Nanobody mutations against a Devosiaceae transcriptional regulator

The target is a transcriptional regulator from Devosiaceae, possibly one domain of it: MTPDFTPPELDQLLHQPTRTRIVAYLAARQEASFSELKRVLQLSDGNLKSHLQKLENAAYLQSHQLGGDGRPQSIYRLSKKGHAALVDYVKQLQVLMPTADLASEQHLSRPLAPKPTN

The starting binder is a nanobody (VHH): DVQLVESGGGLVQPGGSLRLSCAASGRSIIYDVNGWFRQAPGKAREFVVAILLGVTFNDAVSLEGRFTISRDNAKNTVYLQINSLRPEDTAVYYCASKSLYGSLTVDSAEPYQYWGQGTLVTVSS

A model of the two together, with the target as the first chain:
């Protein structure tokens, strides 16, 4: 008899759709500016700033300023801690909710293709 | 292990639209990185779009937003919608998938572990 898996609690910082999306984007793109994250994720300034502060306070992100013309840009990247946390979080989701869609936007698309025979 | 099968390719006129499907079997791919690549005759395979955890990645400048990835999780199927087709879009289109446990790079082919056989899209001029 195989005992039921009883995982630790899901990472509370990553168990939030906006923060998941920020971390996933940075994992794939290496770095991104505040403006790029805002544009790609379609967030308001305040919403994005709040989430970035929480992630940075937990050391999941690192930031640095790229200035020199008097208009500094905040550039964000995923730390090694943040990357490991993302991988562990997704691993736990695959165990707990193998059919769940983290972004859920994909459920809004209905396929127009014929019934799958392929 | 994952098997991927593309369908939906064909001959279309310039300005037309086409929807490609990539049906996955073997296991769920909804937590994988799912991507579309294409290869024109005599050219290297190039990145088109990918999706990771609900975030989409594309080369919006060169593709001008004409390519959209989506997913039907219940059918374990990934789609590529191609709009405003041009003759230079003629290529074999491949879907690809990889797990999150290695590199999370989405826009190069080498880290992708599973590939479909490809489906040909021909845009007649």
């Amino acid at each position: 008899m195989t005992p039921d898996f009883t995982p630790p609690e899901l990472d509370q910082l990553l168990h939030q759709p906006t923060r998941t999306r920020i971390v996933a984007y940075l994992a794939a793109r290496q770095e991104a500016s505040f403006s790029e994250l805002k544009r790609v994720l379609q967030l308001s300034d305040g919403n994005l700033k709040s989430h970035l502060q929480k992630l940075e306070n937990a050391a999941y992100l690192q930031s640095h300023q790229l200035g020199g013309d008097g208009r500094p840009q905040s550039i964000y990247r995923l730390s090694k801690k943040g990357h490991a946390a993302l991988v562990d979080y997704v691993k736990q989701l695959q165990v707990l909710m193998p059919t769940a869609d983290l972004a859920s936007e994909q459920h809004l698309s209905r396929p127009l293709a014929p019934k799958p025979t392929n | 292990d994952v098997q991927l099968v593309e369908s939906g390719g064909g001959l279309v006129q310039p300005g037309g639209s086409l929807r490609l499907s990539c049906a996955a079997s073997g296991r769920s791919i909804i937590y994988d990185v799912n991507g579309w690549f294409r290869q024109a005759p005599g050219k290297a395979r190039e990145f088109v779009v990918a999706i990771l955890l609900g975030v989409t990645f594309n080369d919006a400048v060169s593709l001008e937003g004409r390519f959209t990835i989506s997913r039907d999780n219940a059918k374990n199927t990934v789609y590529l919608q191609i709009n405003s087709l041009r003759p230079e879009d003629t290529a074999v289109y491949y879907c690809a998938s990889k797990s999150l446990y290695g590199s999370l790079t989405v826009d190069s082919a080498e880290p992708y572990q599973y590939w479909g056989q490809g489906t040909l899209v021909t845009v007649s001029s």

The site is mostly helical, combining target residues T20 to Q30, L41, and a stretch from H83 to L102. It mixes nonpolar side chains with charged ones, and all three binding loops (CDRs) reach it. Numbering runs sequentially along each chain, and residues belong to the binder unless called the target's. All structures and binding effects here are computed, not measured. Each variant is compared with the baseline, the best design so far.

1. What does L53->M + V55->A do in CDR2? Result: It is predicted to be severely damaging. In the baseline, L53 lies against target A24 and V90, and V55 against target R21 and Y25. The variant cannot be placed reliably. Alanine may cover too little surface, or flexible methionine may fit less snugly than leucine.

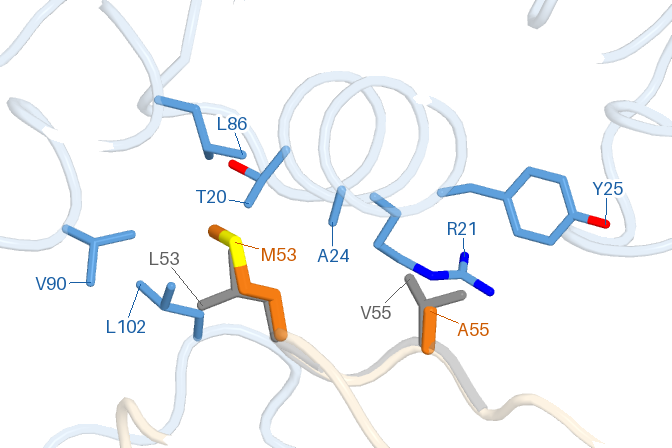
L53->M + V55->A near target R21, A24, Y25 and V90, with old side chains gray, new ones orange and target residues blue. These views use one predicted model apiece and draw its polar contacts as dashes; the text counts only contacts that most of the models share.

2. How does I30->F + Y31->R fare in CDR1? Result: The modelled interface deteriorates sharply. I30 originally touches target T99, while Y31 rests on target V90, L93 and Q94 and hydrogen-bonds to the target M97 backbone. No dependable binding arrangement emerges, perhaps because arginine brings charge into a largely nonpolar patch, though the bulkier F30 could contribute.

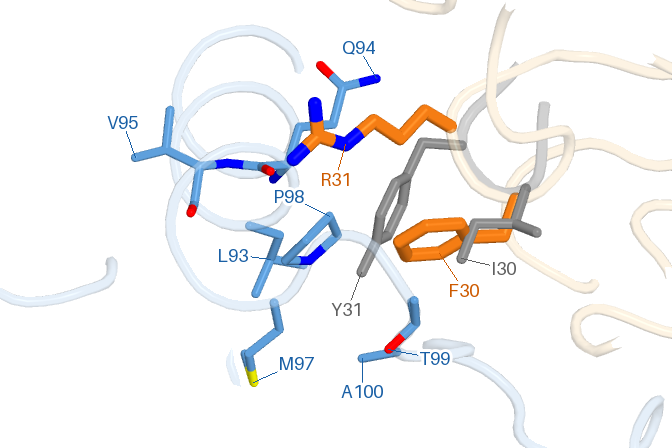
I30->F + Y31->R beside target L93, Q94, M97 and T99.

3. What about Y31->N + L52->M, spanning CDR1 and CDR2? Result: This is expected to be a much weaker binder. Its position on the target is uncertain. Asparagine can form hydrogen bonds but is probably too short to stand in for tyrosine, and methionine may disturb the contact L52 makes with target A24.

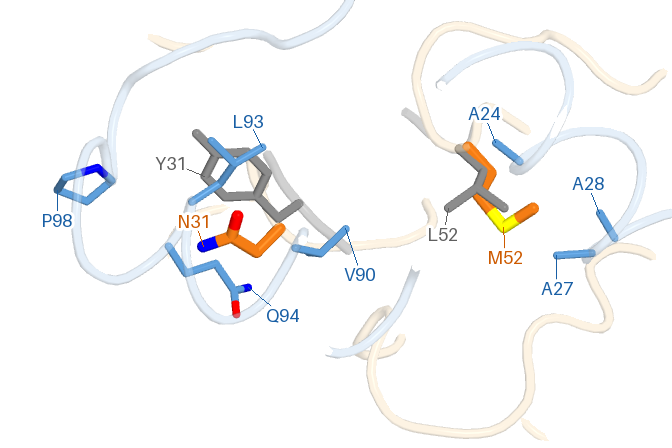
Y31->N + L52->M with target A24, V90, L93 and Q94.

4. What happens with a different CDR2 partner, in Y31->N + I51->V? Result: The variant is far inferior by the score, with no trustworthy placement. I51 has no consistent target contact and valine is a conservative replacement, so suspicion falls on losing the Y31 ring. An effect on CDR2 shape remains possible.

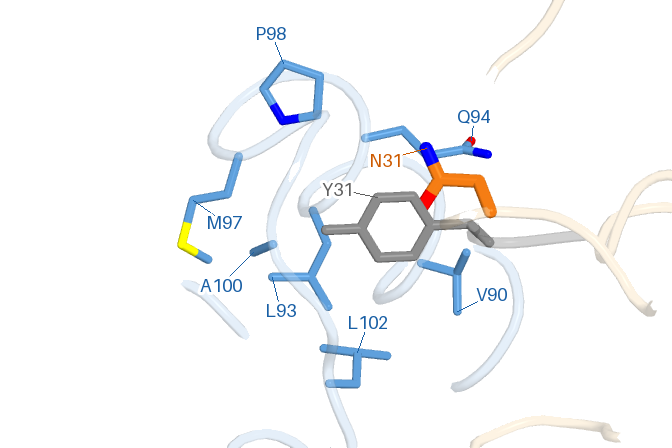
Y31->N among target V90, L93, Q94 and M97.

5. How do phenylalanines in CDR2 and CDR3 behave, in L53->F + Y101->F? Result: They are expected to reduce affinity greatly. The baseline sets L53 against target A24 and V90, and Y101 against target V87 and K91. The variant's contacts are unresolved. A rigid ring may crowd position 53, or the Y101 hydroxyl may matter.

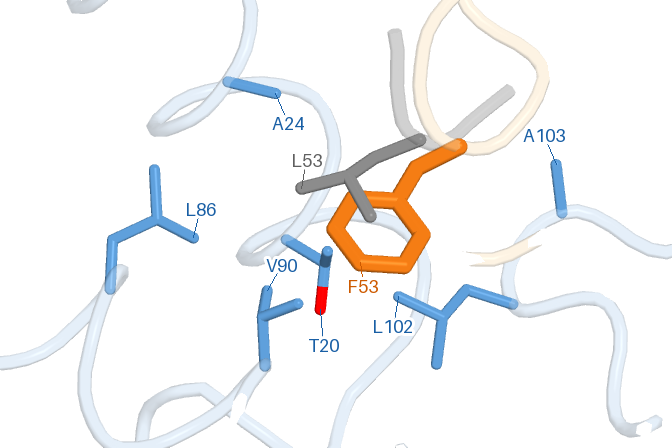
L53->F near target T20, A24, L86 and V90.

6. What follows from Y31->N + L100->E, in CDR1 and CDR3? Result: The pair is predicted to be highly damaging, and no convincing complex forms in the model. Besides removing the Y31 ring, it puts a carboxylate where L100 meets target V90. Burying charge against valine would plausibly be costly.

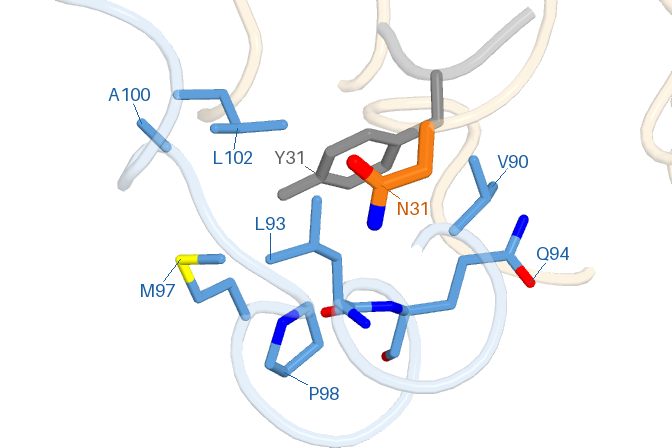
Y31->N beside target V90, L93 and M97.

7. How does Y31->V + G54->W, in CDR1 and CDR2, compare? Result: A far weaker binder is expected, and its orientation is unclear. Valine is nonpolar but lacks tyrosine's reach and hydroxyl. G54 makes no lasting target contact, yet tryptophan could hinder a turn that glycine allows.

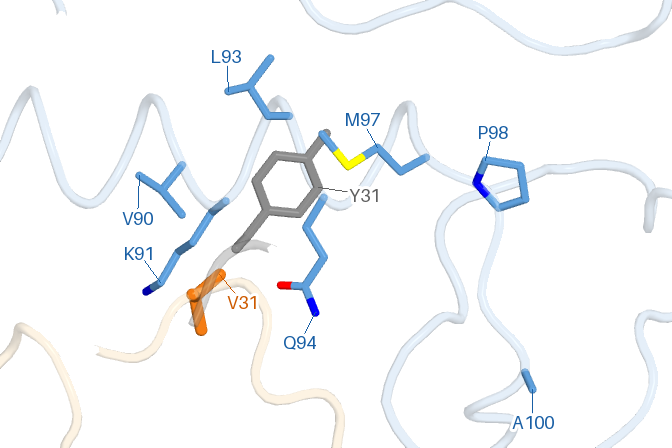
Y31->V with target V90, L93, Q94 and M97.

8. What do two amides do, in Y31->N + Y101->Q? Result: The modelled interface deteriorates badly. The original tyrosines, in CDR1 and CDR3, cover target residues between V87 and Q94. Smaller polar groups probably cannot replace that surface, although the variant's placement is too uncertain to show this.

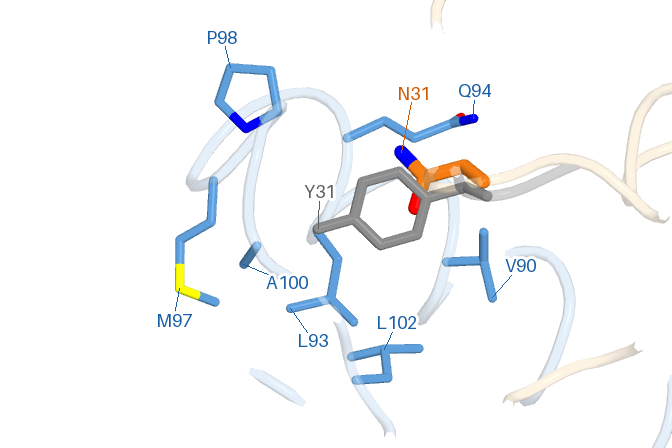
Y31->N near target L93, Q94 and P98.

9. What is the effect of F57->L + T105->K, in CDR2 and CDR3? Result: Affinity is expected to fall steeply. F57 nestles against target Y25, A28 and R29, whereas T105 only grazes target A28 and Q30. Without a reliable model of the variant, both lost aromatic packing and an unwelcome positive charge near target R29 remain possible causes.

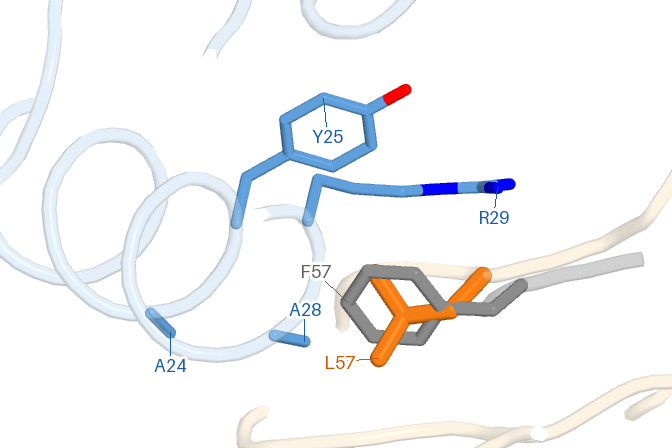
F57->L among target Y25, A28 and R29.

10. What comes of S28->T + L100->V, in CDR1 and CDR3? Result: The pair is predicted to be strongly advantageous, and both mutations enter the baseline. S28 has no regular target contact, but T28 hydrogen-bonds to the target P98 backbone and touches target T99. V100 keeps leucine's contact with target V90, and the binder shifts position. Threonine's added methyl and valine's shorter reach may allow a closer fit, but their contributions cannot be separated.

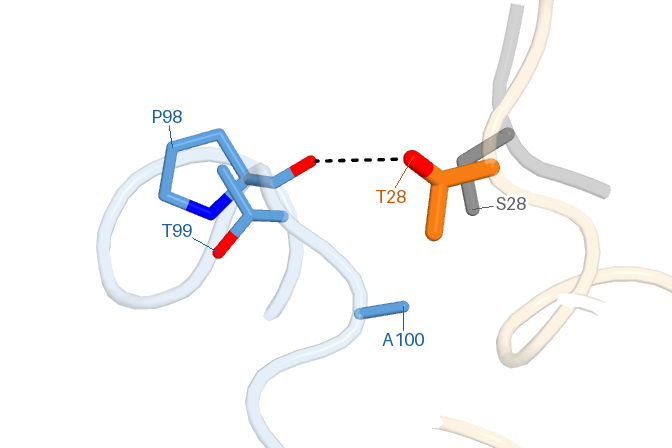
S28->T beside target P98, T99 and A100.

11. How does L52->F + L104->I fare, in CDR2 and CDR3? Result: It is expected to enhance affinity, and both mutations are carried forward. F52 retains target A24 and also reaches target L86, suggesting that the larger ring usefully bridges two helical stretches. I104 keeps target A27 and trades target H83 for A28. Elsewhere, V100 gains target V87, while Y101 loses a hydrogen bond to target Q94. Either mutation could supply the benefit.

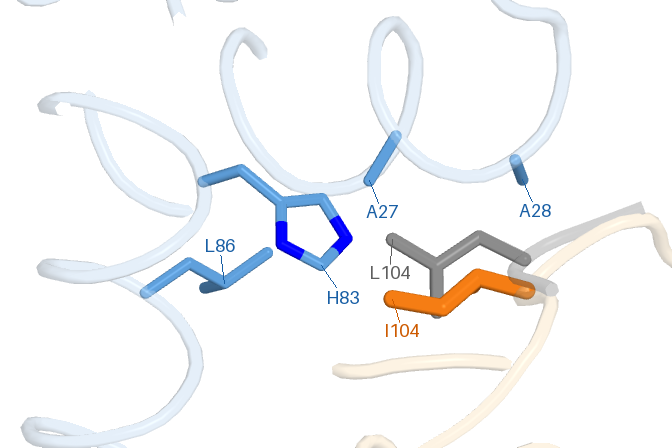
L104->I with target A27, A28, H83 and L86.

12. What do two CDR2 tyrosines do, in V55->Y + F57->Y? Result: They are predicted to be very damaging. In the baseline, V55 fits against target R21, Y25 and L41, and F57 against target Y25, A28 and R29. The variant finds no well-defined position. Tyrosine may be too large at 55, or its hydroxyl poorly accommodated at 57.

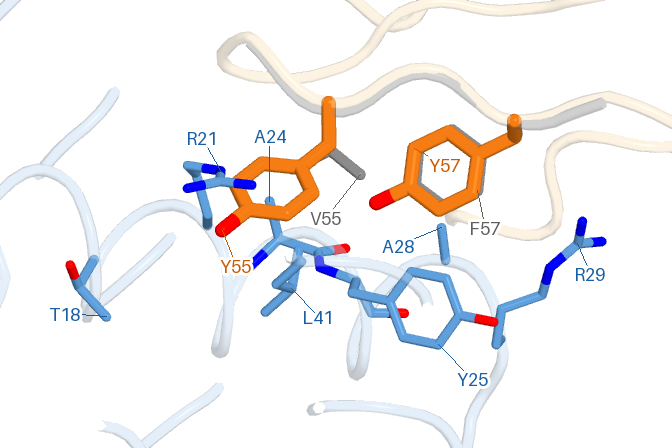
V55->Y + F57->Y near target R21, Y25, R29 and L41.

13. What about T105->P + E110->G in CDR3? Result: The variant is inferior by the score. T105 brushes target A28 and Q30, and P105 only the former, while neither residue at 110 engages the target steadily. The binder moves, separating L53 from target V90 and I104 from target A28. Proline restricts a backbone and glycine loosens it, so altered loop shape may be responsible.

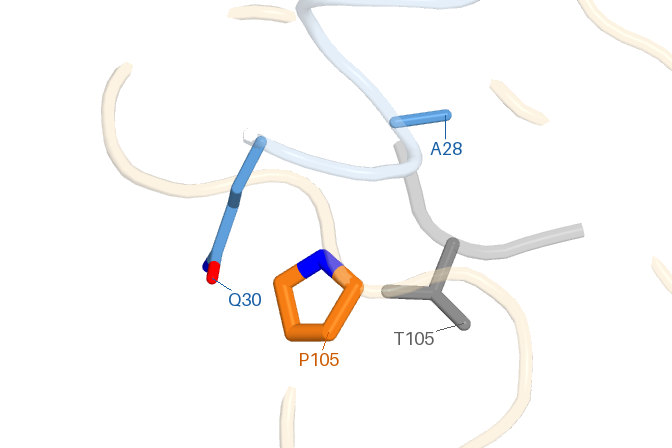
T105->P beside target A28 and Q30.

14. How does V55->Y + V100->W compare, in CDR2 and CDR3? Result: It is expected to bind much more weakly. Both valines sit directly against the target's helices, V55 at target R21, Y25 and L41, and V100 at target V87 and V90. Large rings may overfill these spaces, though the model offers no credible arrangement to inspect.

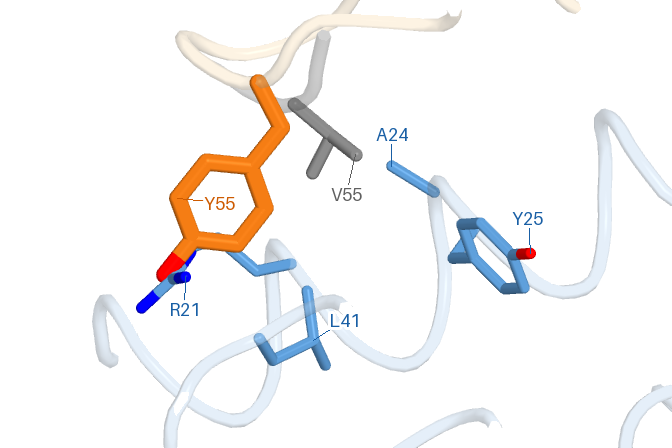
V55->Y among target R21, A24, Y25 and L41.

15. What happens with I29->S + G102->P, in CDR1 and CDR3? Result: The modelled interface deteriorates greatly. Neither original residue holds a steady target contact, nor does P102, but S29 hydrogen-bonds to target Q94. As the binder shifts, I30 gains target A100 and I104 swaps target A28 for L86, while F52 loses target L86 and V100 loses target V87. Reshaped loops may cost more in packing than the new bond returns.

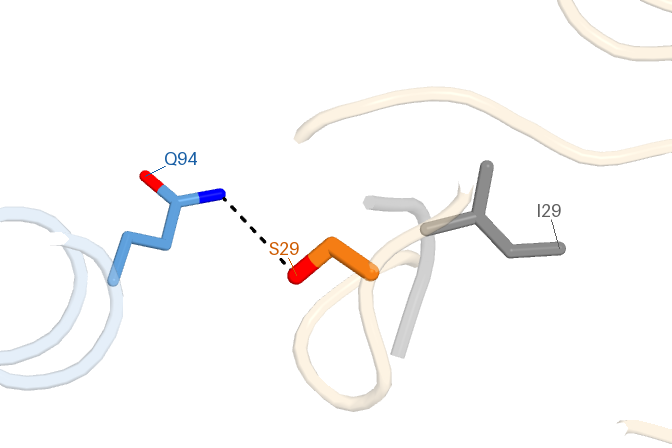
I29->S next to target Q94.

16. What does V55->W + E110->Y do, in CDR2 and CDR3? Result: It is far inferior by the score. W55 keeps valine's partners, adds target A24 and V40, and hydrogen-bonds to the target R21 backbone. Position 110 still lacks a stable contact. The binder resettles, with Y31 trading packing on target M97 for V90 and the G102 backbone hydrogen-bonding to target H83. L53, however, loses target T20 and V90, so tryptophan may win its contacts at a neighbour's expense.

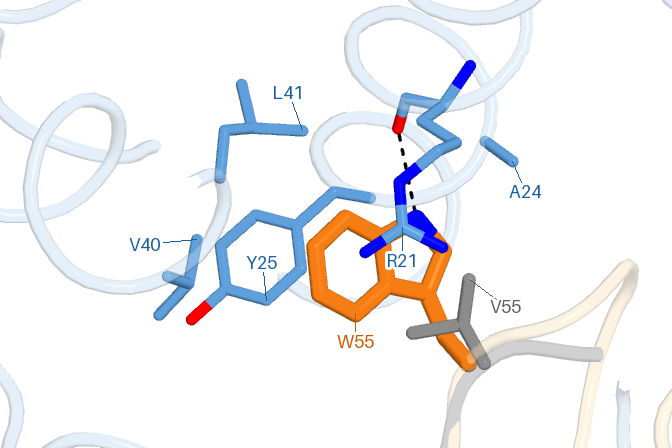
V55->W with target R21, A24, Y25, V40 and L41.

17. What is the effect of Y31->F + V100->L, in CDR1 and CDR3? Result: It is expected to reduce affinity sharply. F31 still lies against target L93, Q94 and M97 and adds target V90, but the hydrogen bond to the target M97 backbone disappears. L100 keeps target V87 and V90, while L53 loses target V90. The missing hydroxyl, crowding by leucine, or both could explain the decline.

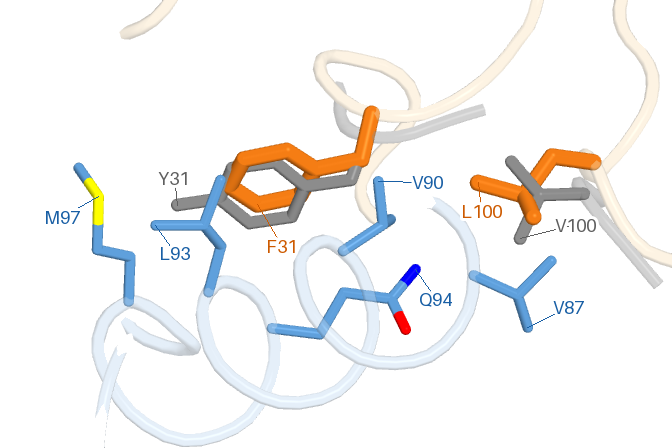
Y31->F + V100->L near target V87, V90, L93, Q94 and M97.

The best design overall is variant 11, which carries S28->T + L52->F + L100->V + L104->I. It is far superior to the start by the score, and its interface is modelled with confidence.

Its sequence is: DVQLVESGGGLVQPGGSLRLSCAASGRTIIYDVNGWFRQAPGKAREFVVAIFLGVTFNDAVSLEGRFTISRDNAKNTVYLQINSLRPEDTAVYYCASKSVYGSITVDSAEPYQYWGQGTLVTVSS

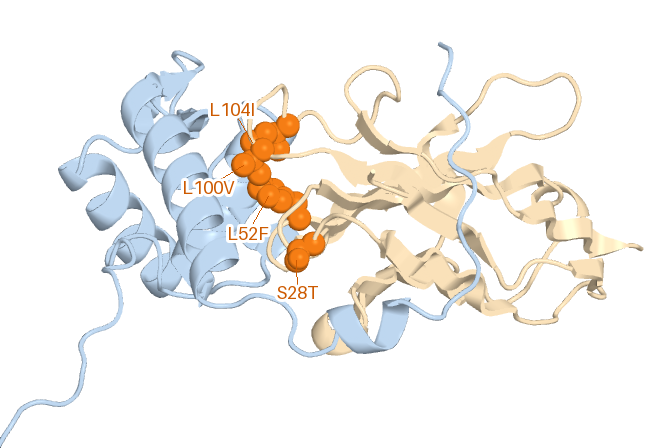
The whole final complex, with the target pale blue, the binder pale orange and side chains that differ from the start as orange spheres.

For this target, the predictions favor closely fitted nonpolar side chains supported by a few polar links. In CDR1, they favor tyrosine at 31, which combines ring packing with a hydrogen bond to the target M97 backbone, and I30 against target T99. In CDR2, the preferred set is an aromatic F52 between target A24 and L86, an aliphatic L53 reaching target V90, a compact V55, and the F57 ring against target Y25, A28 and R29. In CDR3, V100 and Y101 meet target V87, I104 and V106 cover target A28, and acidic D107 forms a salt bridge with target R29. T28 accompanies the largest predicted gain, although its contacts are not among the main ones in the final model.

The predictions disfavor variants that replace Y31, put alanine or a large ring at 55, enlarge or charge position 100, or introduce proline at 102 or 105. Extra contacts alone are a poor guide when existing packing is lost. Because every mutation comes with a partner, each of these preferences is an inference from pairs.